# A minibinder against a PRC-barrel protein from Nitrosopumilus

A proline sits in a loop just beyond an exposed strand of the target, a PRC-barrel domain-containing protein from Nitrosopumilus. The starting minibinder, 81 residues long, pairs its third strand with that edge and gathers nonpolar side chains around the proline ring.

Target sequence: MKNQNKFLGKYWFGQHLIGLNVFDSKGNDCGKIQSLCIDPQIFSISGVMVKQRLSSEYFISASYFEILTDDSLRLNSIPIKPHDKIVDVDGKSVGKVIKINLNSETNKIQSLEIKSRFKSKIIPSDRIVGVGDKITIKD

Starting binder: GAKVKVELDPNSDPDNPRVRIRIEFPDGSAVTFFIPLERIKRASRAELEELEDRIIELAREGGDVDVEEEIREYVEFLRRQ

The predicted pose of the binder on its target:
């Protein structure tokens, strides 16, 4: 992982990161950068806020960053995104992500709010067992 | 000048809410800070001033921005919540 602390300041702002496309490790479109997230205690980059069309803004941790080019940011893994499909361990559809709740101190995913047929429900992060084309949860 | 937006982060843990501060610079760049609300409320005056100063310093490095008073006012408002 590249050390985030070295790239704070005017140089990052001069790259005009807003609007760059983000692609996951499989090359899928994750959306466009809306802002650079900074930890105010140590002044290091914690991540970026990203938005897909017709979706809510969501956070991608700097621990996912792999390659930054002039026109894109490439990730080393697949992030959980709004509207991602949720399945159980048998592959049966459970719902779709509508909100990603983050731990306020660590920015790690604490829970997912998902929409199922008639209602929403909260899935704690420890039920998440796989992230790929679909998010797999256990009981 | 710069534009500053302060709100409760809709993506944070509702049992431990945090503040989202977005600063948008004239050149189109933008930064976001996340600060747990409890940290603001429990900070000493000196700690709060240091936090404010660090955020203002970063805002100035990101562009020619004069947002010092707005940031200090927002942080003080959040402390009263």
């Amino acid at each position: 992982m590249k050390n985030q602390n070295k790239f704070l300041g005017k140089y990052w702002f001069g790259q005009h990161l807003i609007g760059l496309n983000v692609f996951d490790s499989k090359g899928n479109d994750c959306g466009k950068i809306q802002s650079l997230c900074i930890d105010p205690q140590i002044f290091s980059i914690s991540g970026v806020m990203v938005k897909q069309r017709l979706s809510s803004e969501y956070f991608i941790s700097a621990s996912y960053f792999e390659i930054l080019t002039d026109d894109s940011l490439r990730l080393n893994s697949i992030p959980i995104k709004p509207h991602d499909k949720i399945v159980d361990v048998d592959g049966k559809s459970v719902g779709k992500v509508i909100k990603i709740n983050l731990n306020s101190e660590t920015n790690k995913i604490q829970s997912l709010e998902i929409k199922s047929r008639f209602k929403s429900k909260i899935i704690p992060s420890d039920r998440i067992v796989g992230v790929g084309d679909k998010i797999t949860i256990k009981d | 000048g710069a534009k500053v937006k302060v709100e409760l982060d809709p993506n944070s843990d509702p049992d431990n809410p945090r503040v989202r501060i977005r600063i948008e610079f004239p050149d189109g760049s933008a930064v976001t800070f996340f600060i747990p609300l409890e940290r603001i409320k429990r900070a000493s005056r000196a700690e709060l001033e240091e936090l404010e100063d660090r955020i203002i310093e970063l805002a100035r490095e990101g562009g020619d921005v004069d947002v010092e008073e707005e940031i200090r006012e927002y942080v003080e408002f959040l402390r009263r919540q």

All structures and all gains or losses in binding are computed predictions, unconfirmed by experiment. Each mutant of the binder is made from, and compared with, the best design so far, called the baseline.

## The paired strand and the binder's loop

In S12I+F33W, the original Ser12 grazes target Asn101, Leu102 and Ser104, while Phe33 rests on target Ile38 and Pro40. The calculation strongly disfavors the mutant. No reliable complex emerges, so crowding by the indole cannot be distinguished from a disturbed loop.

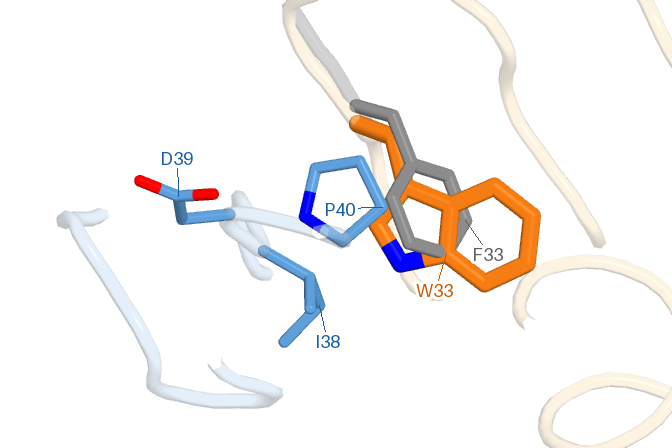
F33W beside target Ile38 and Pro40, with the old side chain gray, the new one orange and target residues blue. Only one of the repeated predictions is pictured each time, with dashes for its possible hydrogen bonds; some don't hold up in repeat predictions, and the text doesn't count them.

R18H+D27A+F33V+L58V alters Phe33 along with Arg18, which hydrogen-bonds to target Ser104 and Asn107, Asp27, which skims target Phe13, and Leu58, which lies against target Phe43. It is heavily disfavored and cannot be placed with confidence. Shorter side chains may sacrifice both polar reach and nonpolar cover.

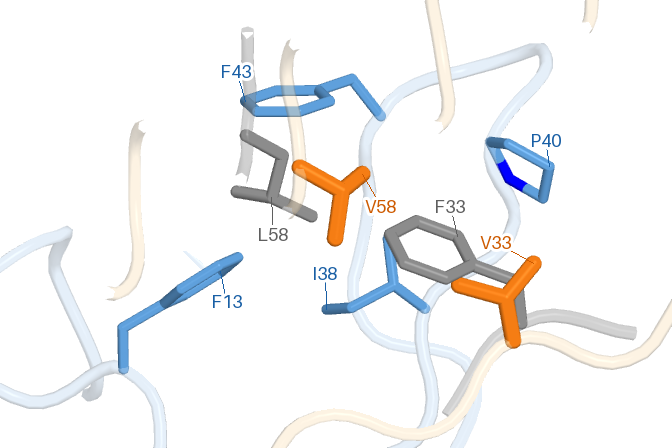
L58V and F33V near target Phe13, Ile38, Pro40 and Phe43.

N11D+I55V changes a loop asparagine bonded to the backbone of target Ile100 and Leu102, and a helical isoleucine just reaching target Pro40 and Phe43. It too is strongly disfavored, with no dependable pose. Aspartate lacks the amide's hydrogen-bond donor, which the Ile100 contact may require.

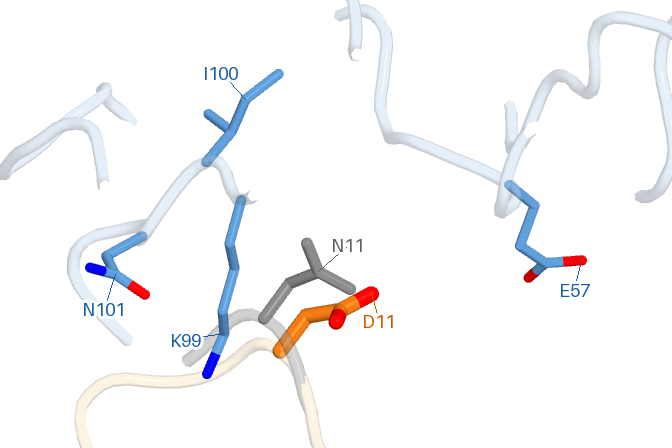
N11D among target Glu57, Lys99, Ile100 and Asn101.

## The second helix and the third strand

E61R+G62V replaces two second-helix residues that lightly touch target Phe13, with Glu61 also near target Gly9. The calculation favors the pair, which enters the baseline. Both new residues only brush target Trp12, so contacts explain little; added nonpolar surface or the removal of a flexible glycine may help.

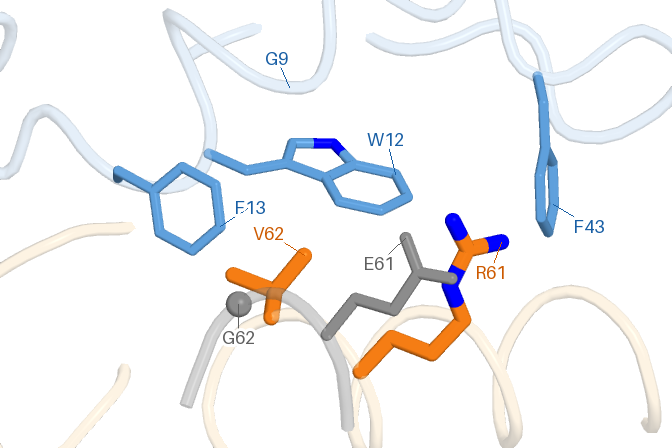
E61R and G62V near target Gly9, Trp12, Phe13 and Phe43.

A30R+F33W revisits Phe33 and changes Ala30, which lies on target Ser35 and pairs with the Leu36 backbone. This mutant is disfavored. Arg30 adds contacts with target Ile18 and the Gln34 backbone, but binder Arg22 loses its own bond to Gln34. Trp33 keeps the partners of phenylalanine, suggesting that its extra bulk buys little.

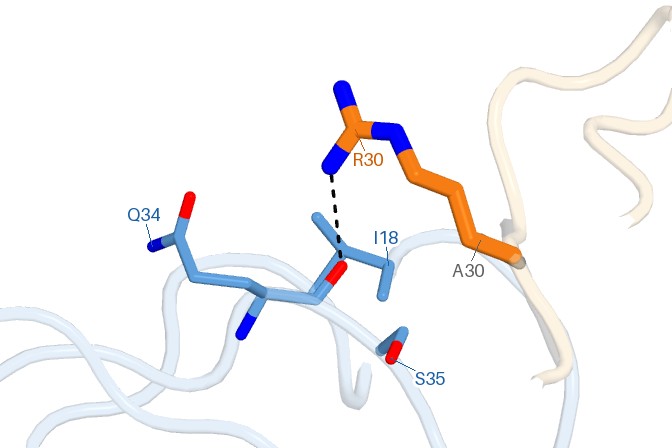
A30R beside target Ile18, Gln34 and Ser35.

F33S+L58F changes two residues that now share target Ile38, one also covering Pro40 and the other Phe43. It is disfavored by a wide margin. Phe58 retains leucine's partners, whereas Ser33 trades packing against Ile38 for a hydrogen bond to its backbone, and several bonds elsewhere disappear. Lost nonpolar burial is a plausible cause.

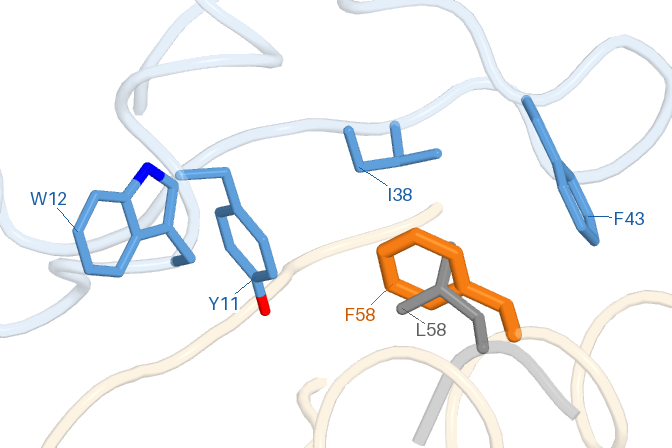
L58F among target Tyr11, Trp12, Ile38 and Phe43.

E7R+L58S changes the same leucine and a first-strand glutamate with no lasting target contact. The mutant is favored and becomes the baseline. Ser58 still meets target Ile38 and Phe43, while binder Arg54 replaces Leu51 against target Pro40. A smaller side chain may let the helix settle, although Arg7 could contribute through charge without touching the target.

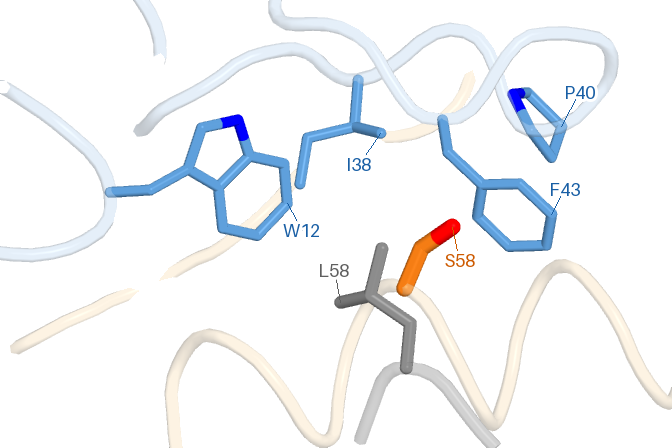
L58S near target Trp12, Ile38, Pro40 and Phe43.

## Polar contacts and the periphery

N11Y+D13N replaces Asn11, bonded to target Ile100 and Leu102, and Asp13, bonded to target Leu102 and Gln110. The calculation strongly disfavors it and finds no convincing complex. Tyrosine may be too large for this close approach of backbones.

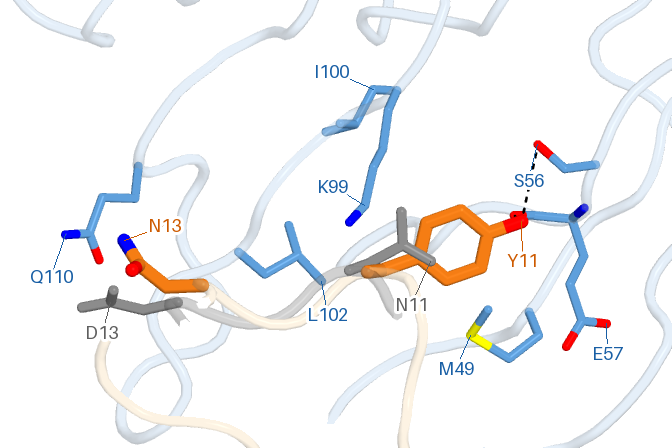
N11Y and D13N near target Glu57, Ile100, Leu102 and Gln110.

In R20V+T32L+R54F+R61W, the original Arg20 forms a salt bridge with target Glu57, and Thr32 bonds to target Ser35 within the strand pairing. Arg54 engages target Pro40, Gln41 and Phe43, and Arg61 now leans on target Trp12 and Phe43. The mutant is heavily disfavored. Its pose is uncertain, but removing so many polar groups probably costs directional interactions.

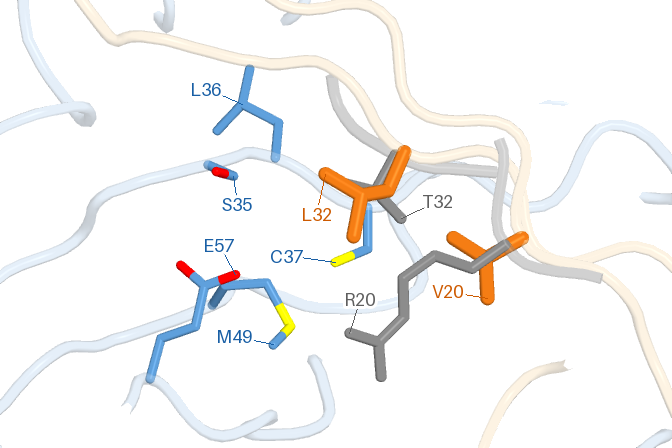
T32L and R20V near target Ser35, Cys37, Met49 and Glu57.

E24T+I35V+E50R+E52M alters two strand and two helix positions, none in steady contact with the target. It is favored, and all four mutations are carried forward. The new residues also stay clear; binder Val31 gains target Leu36 while some packing elsewhere lapses. The contacts offer no clear explanation, though reduced negative charge might matter.

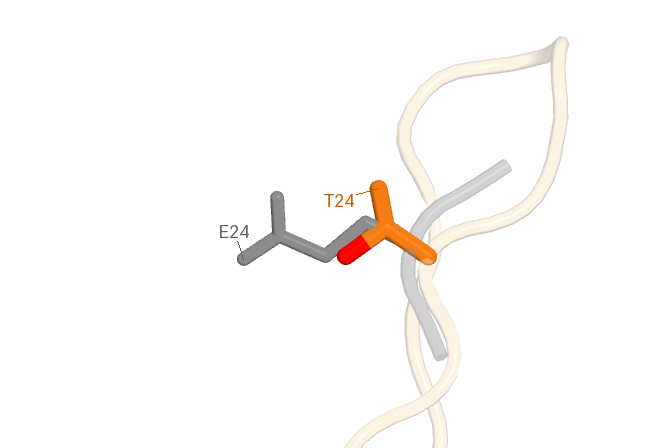
E24T, with no target residue close enough to draw.

## Around the target's proline and aromatic patch

R22K+V62M changes Arg22, now bonded to target Ser35 and Glu57, and Val62, now seated against target Trp12. The calculation strongly disfavors the pair. Lysine keeps the salt bridge but loses Ser35, and methionine shifts to target Phe13. Arginine's forked head and valine's compact shape may each suit the site better.

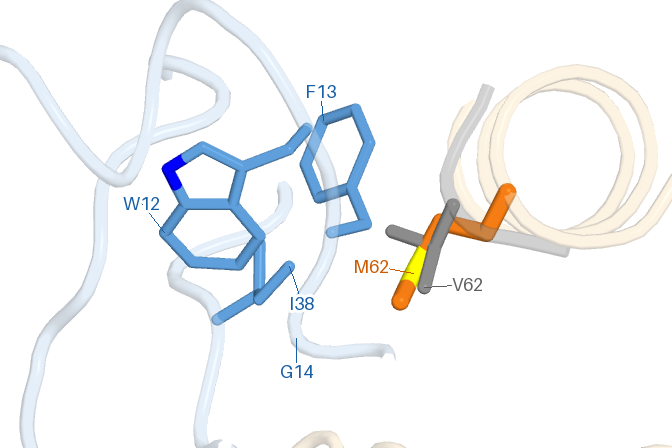
V62M among target Trp12, Phe13, Gly14 and Ile38.

R54P+R60D removes Arg54, which lies along target Pro40 and Gln41 and bonds to the latter's backbone, and Arg60, which has no stable target partner. It is heavily disfavored. Pro54 touches only target Phe43, Asp60 touches no target residue steadily, and binder Ile55 and Ser58 lose their packing. Proline probably distorts the helix.

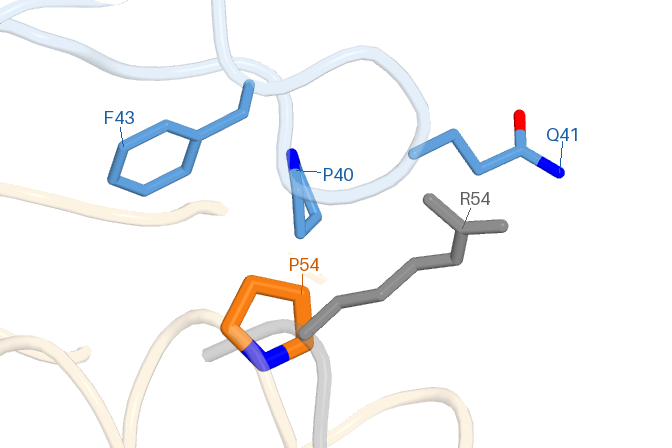
R54P beside target Pro40, Gln41 and Phe43.

R61D+V62N replaces the residues covering target Phe43 and Trp12, respectively. The mutant is disfavored by a large margin. Neither replacement holds a target contact, suggesting that these short polar groups are poor partners for the aromatic rings.

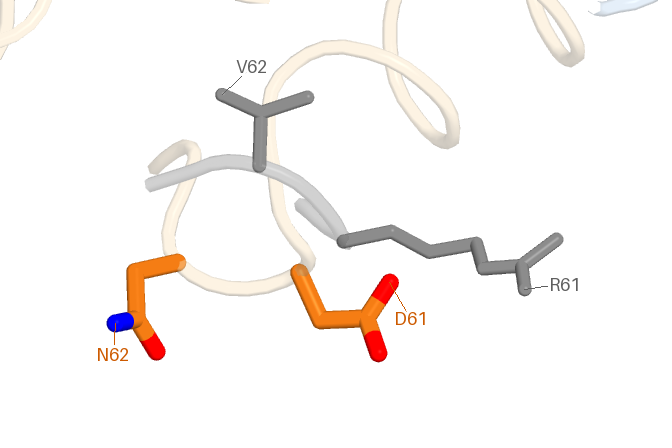
R61D and V62N, with the old binder laid onto the new pose and no target residue close enough to draw.

P10W+R22Y+F34V+V62Y revisits Arg22 and Val62, and also changes Pro10, which skims target Lys99 and Asn101, and Phe34, which covers target Cys37 and Phe59. It is strongly disfavored, leaving no trustworthy pose. A lost salt bridge, reduced packing or added bulk could each be responsible.

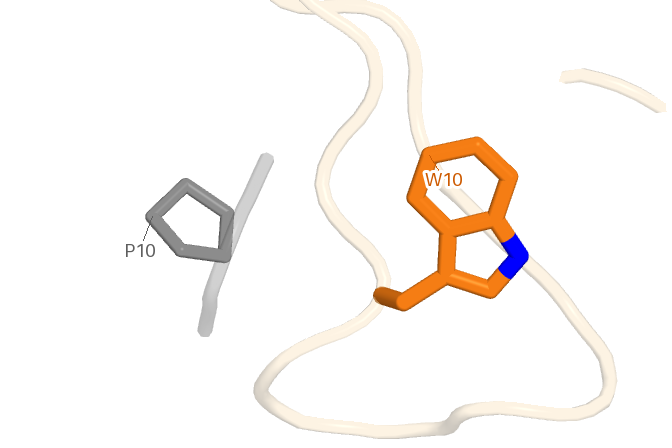
P10W, with the mutant laid onto the earlier pose and no target residue close enough to draw.

R54V+R60G again replaces the arginine on target Pro40 and Gln41, together with the unengaged Arg60. The calculation heavily disfavors it. Val54 meets target Pro40 and Phe43 but loses the Gln41 bond, and Gly60 makes no steady contact. That missing bond may matter, as may the weaker helix-forming tendency of both replacements.

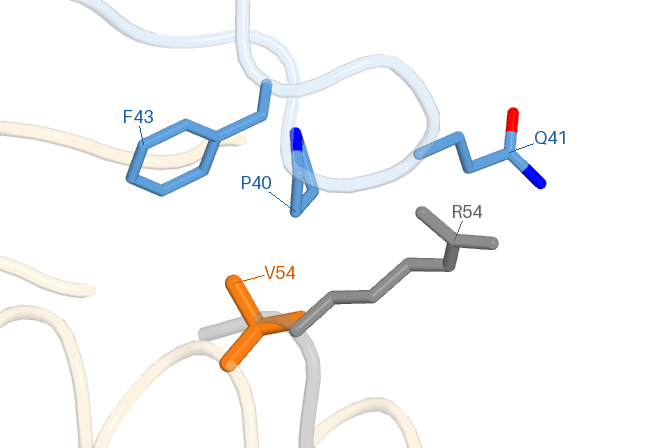
R54V beside target Pro40, Gln41 and Phe43.

## The flanks of the paired strands

R18N+S29V changes Arg18, bonded to target Ser104 and Asn107, and Ser29, which rests on target Ile18. The pair is disfavored. Asn18 stays with Ser104 but appears too short for Asn107, while Val29 moves to target Gly14 and binder Asn11 loses its bond to target Ile100.

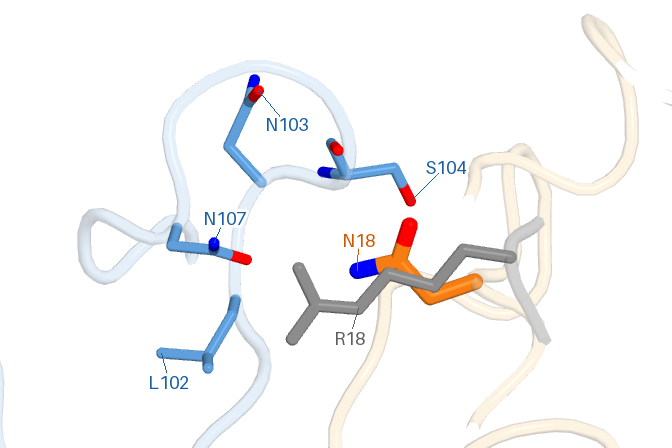
R18N near target Leu102, Asn103, Ser104 and Asn107.

N11H+R61M replaces the asparagine on target Ile100 and Leu102 and the arginine on target Phe43. It is also disfavored. His11 keeps Leu102 but swaps Ile100 for the backbone of target Glu57, and Met61 turns to target Phe13. Binder Phe34 loses target Phe59, suggesting that the new partners come at a cost to the fit.

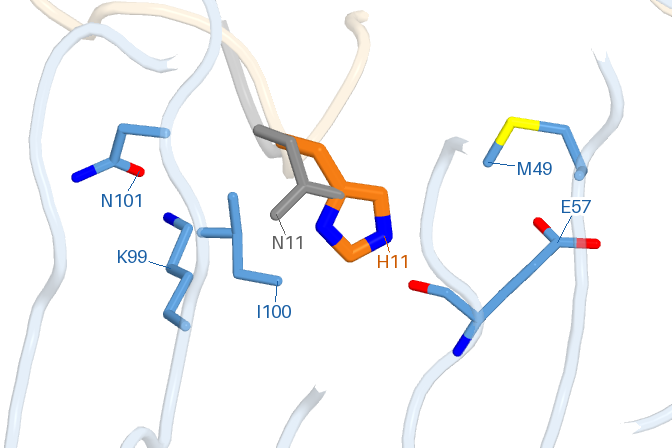
N11H among target Met49, Glu57, Lys99 and Ile100.

R18H+F34W+R39T+V62A alters the partners of target Ser104 and Asn107 (Arg18), Cys37 and Phe59 (Phe34), and Trp12 (Val62), plus Arg39, which grazes target Gln41. The calculation strongly disfavors it. Without a reliable pose, no single mutation can be blamed.

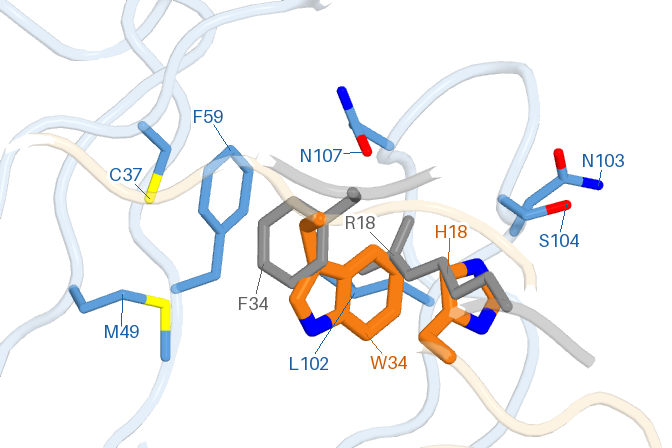
F34W and R18H near target Cys37, Phe59, Ser104 and Asn107.

L51A+V62R changes a helical leucine no longer in steady contact and the valine on target Trp12. It is heavily disfavored. Ala51 stays clear, Arg62 only brushes target Phe13 and Gln15, and binder Arg54 loses its packing against target Pro40 and Gln41. A long charged side chain may displace the helix, or alanine may weaken its support.

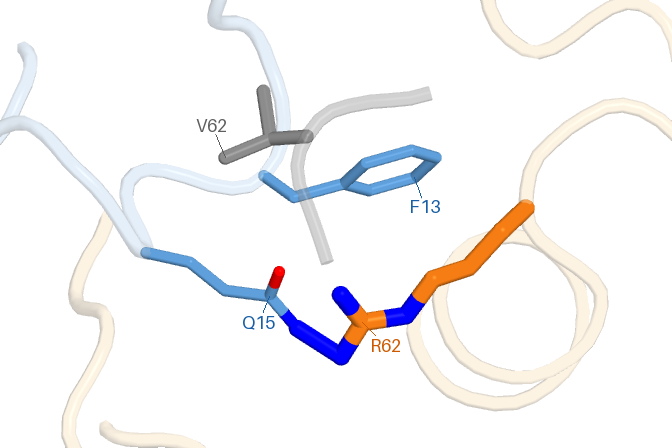
V62R near target Phe13 and Gln15, with the old binder laid onto the new pose.

## The whole interface

The best design carries E61R+G62V, E7R+L58S and E24T+I35V+E50R+E52M. The calculation strongly favors it over the start and models its interface with confidence.

Final binder: GAKVKVRLDPNSDPDNPRVRIRITFPDGSAVTFFVPLERIKRASRAELERLMDRIIESARRVGDVDVEEEIREYVEFLRRQ

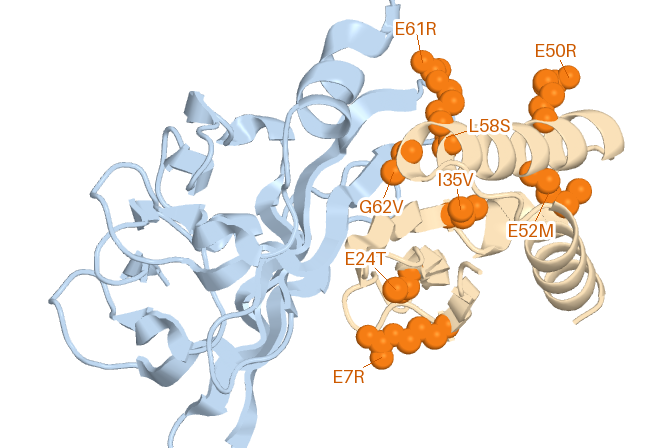
The final complex, with the target pale blue, the binder pale orange and side chains that differ from the start as orange spheres.

The predictions favor a binder whose Ala30 and Thr32 pair with the backbone of target Leu36 and Ile38. Beside them, binder Phe33 covers target Ile38 and Pro40, and binder Phe34 covers target Cys37 and Phe59. Polar side chains of suitable reach surround this core: Asn11 for the target's Ile100 backbone, Asp13 for its Gln110, Arg18 for its Ser104 and Asn107, and Arg20 and Arg22 for its Glu57.

On the second helix, they favor Arg54 along target Pro40 and Gln41, a small Ser58 and a long Arg61 against target Phe43, and a compact nonpolar Val62 against target Trp12. Less negative charge away from the contacts may also help.

Because every mutant combines mutations, these individual preferences remain inferences. The predictions weigh against resizing the two central phenylalanines, replacing the hydrogen-bonding loop residues, shortening the interface arginines, putting proline or glycine into the second helix, and placing long or polar side chains at binder position 62.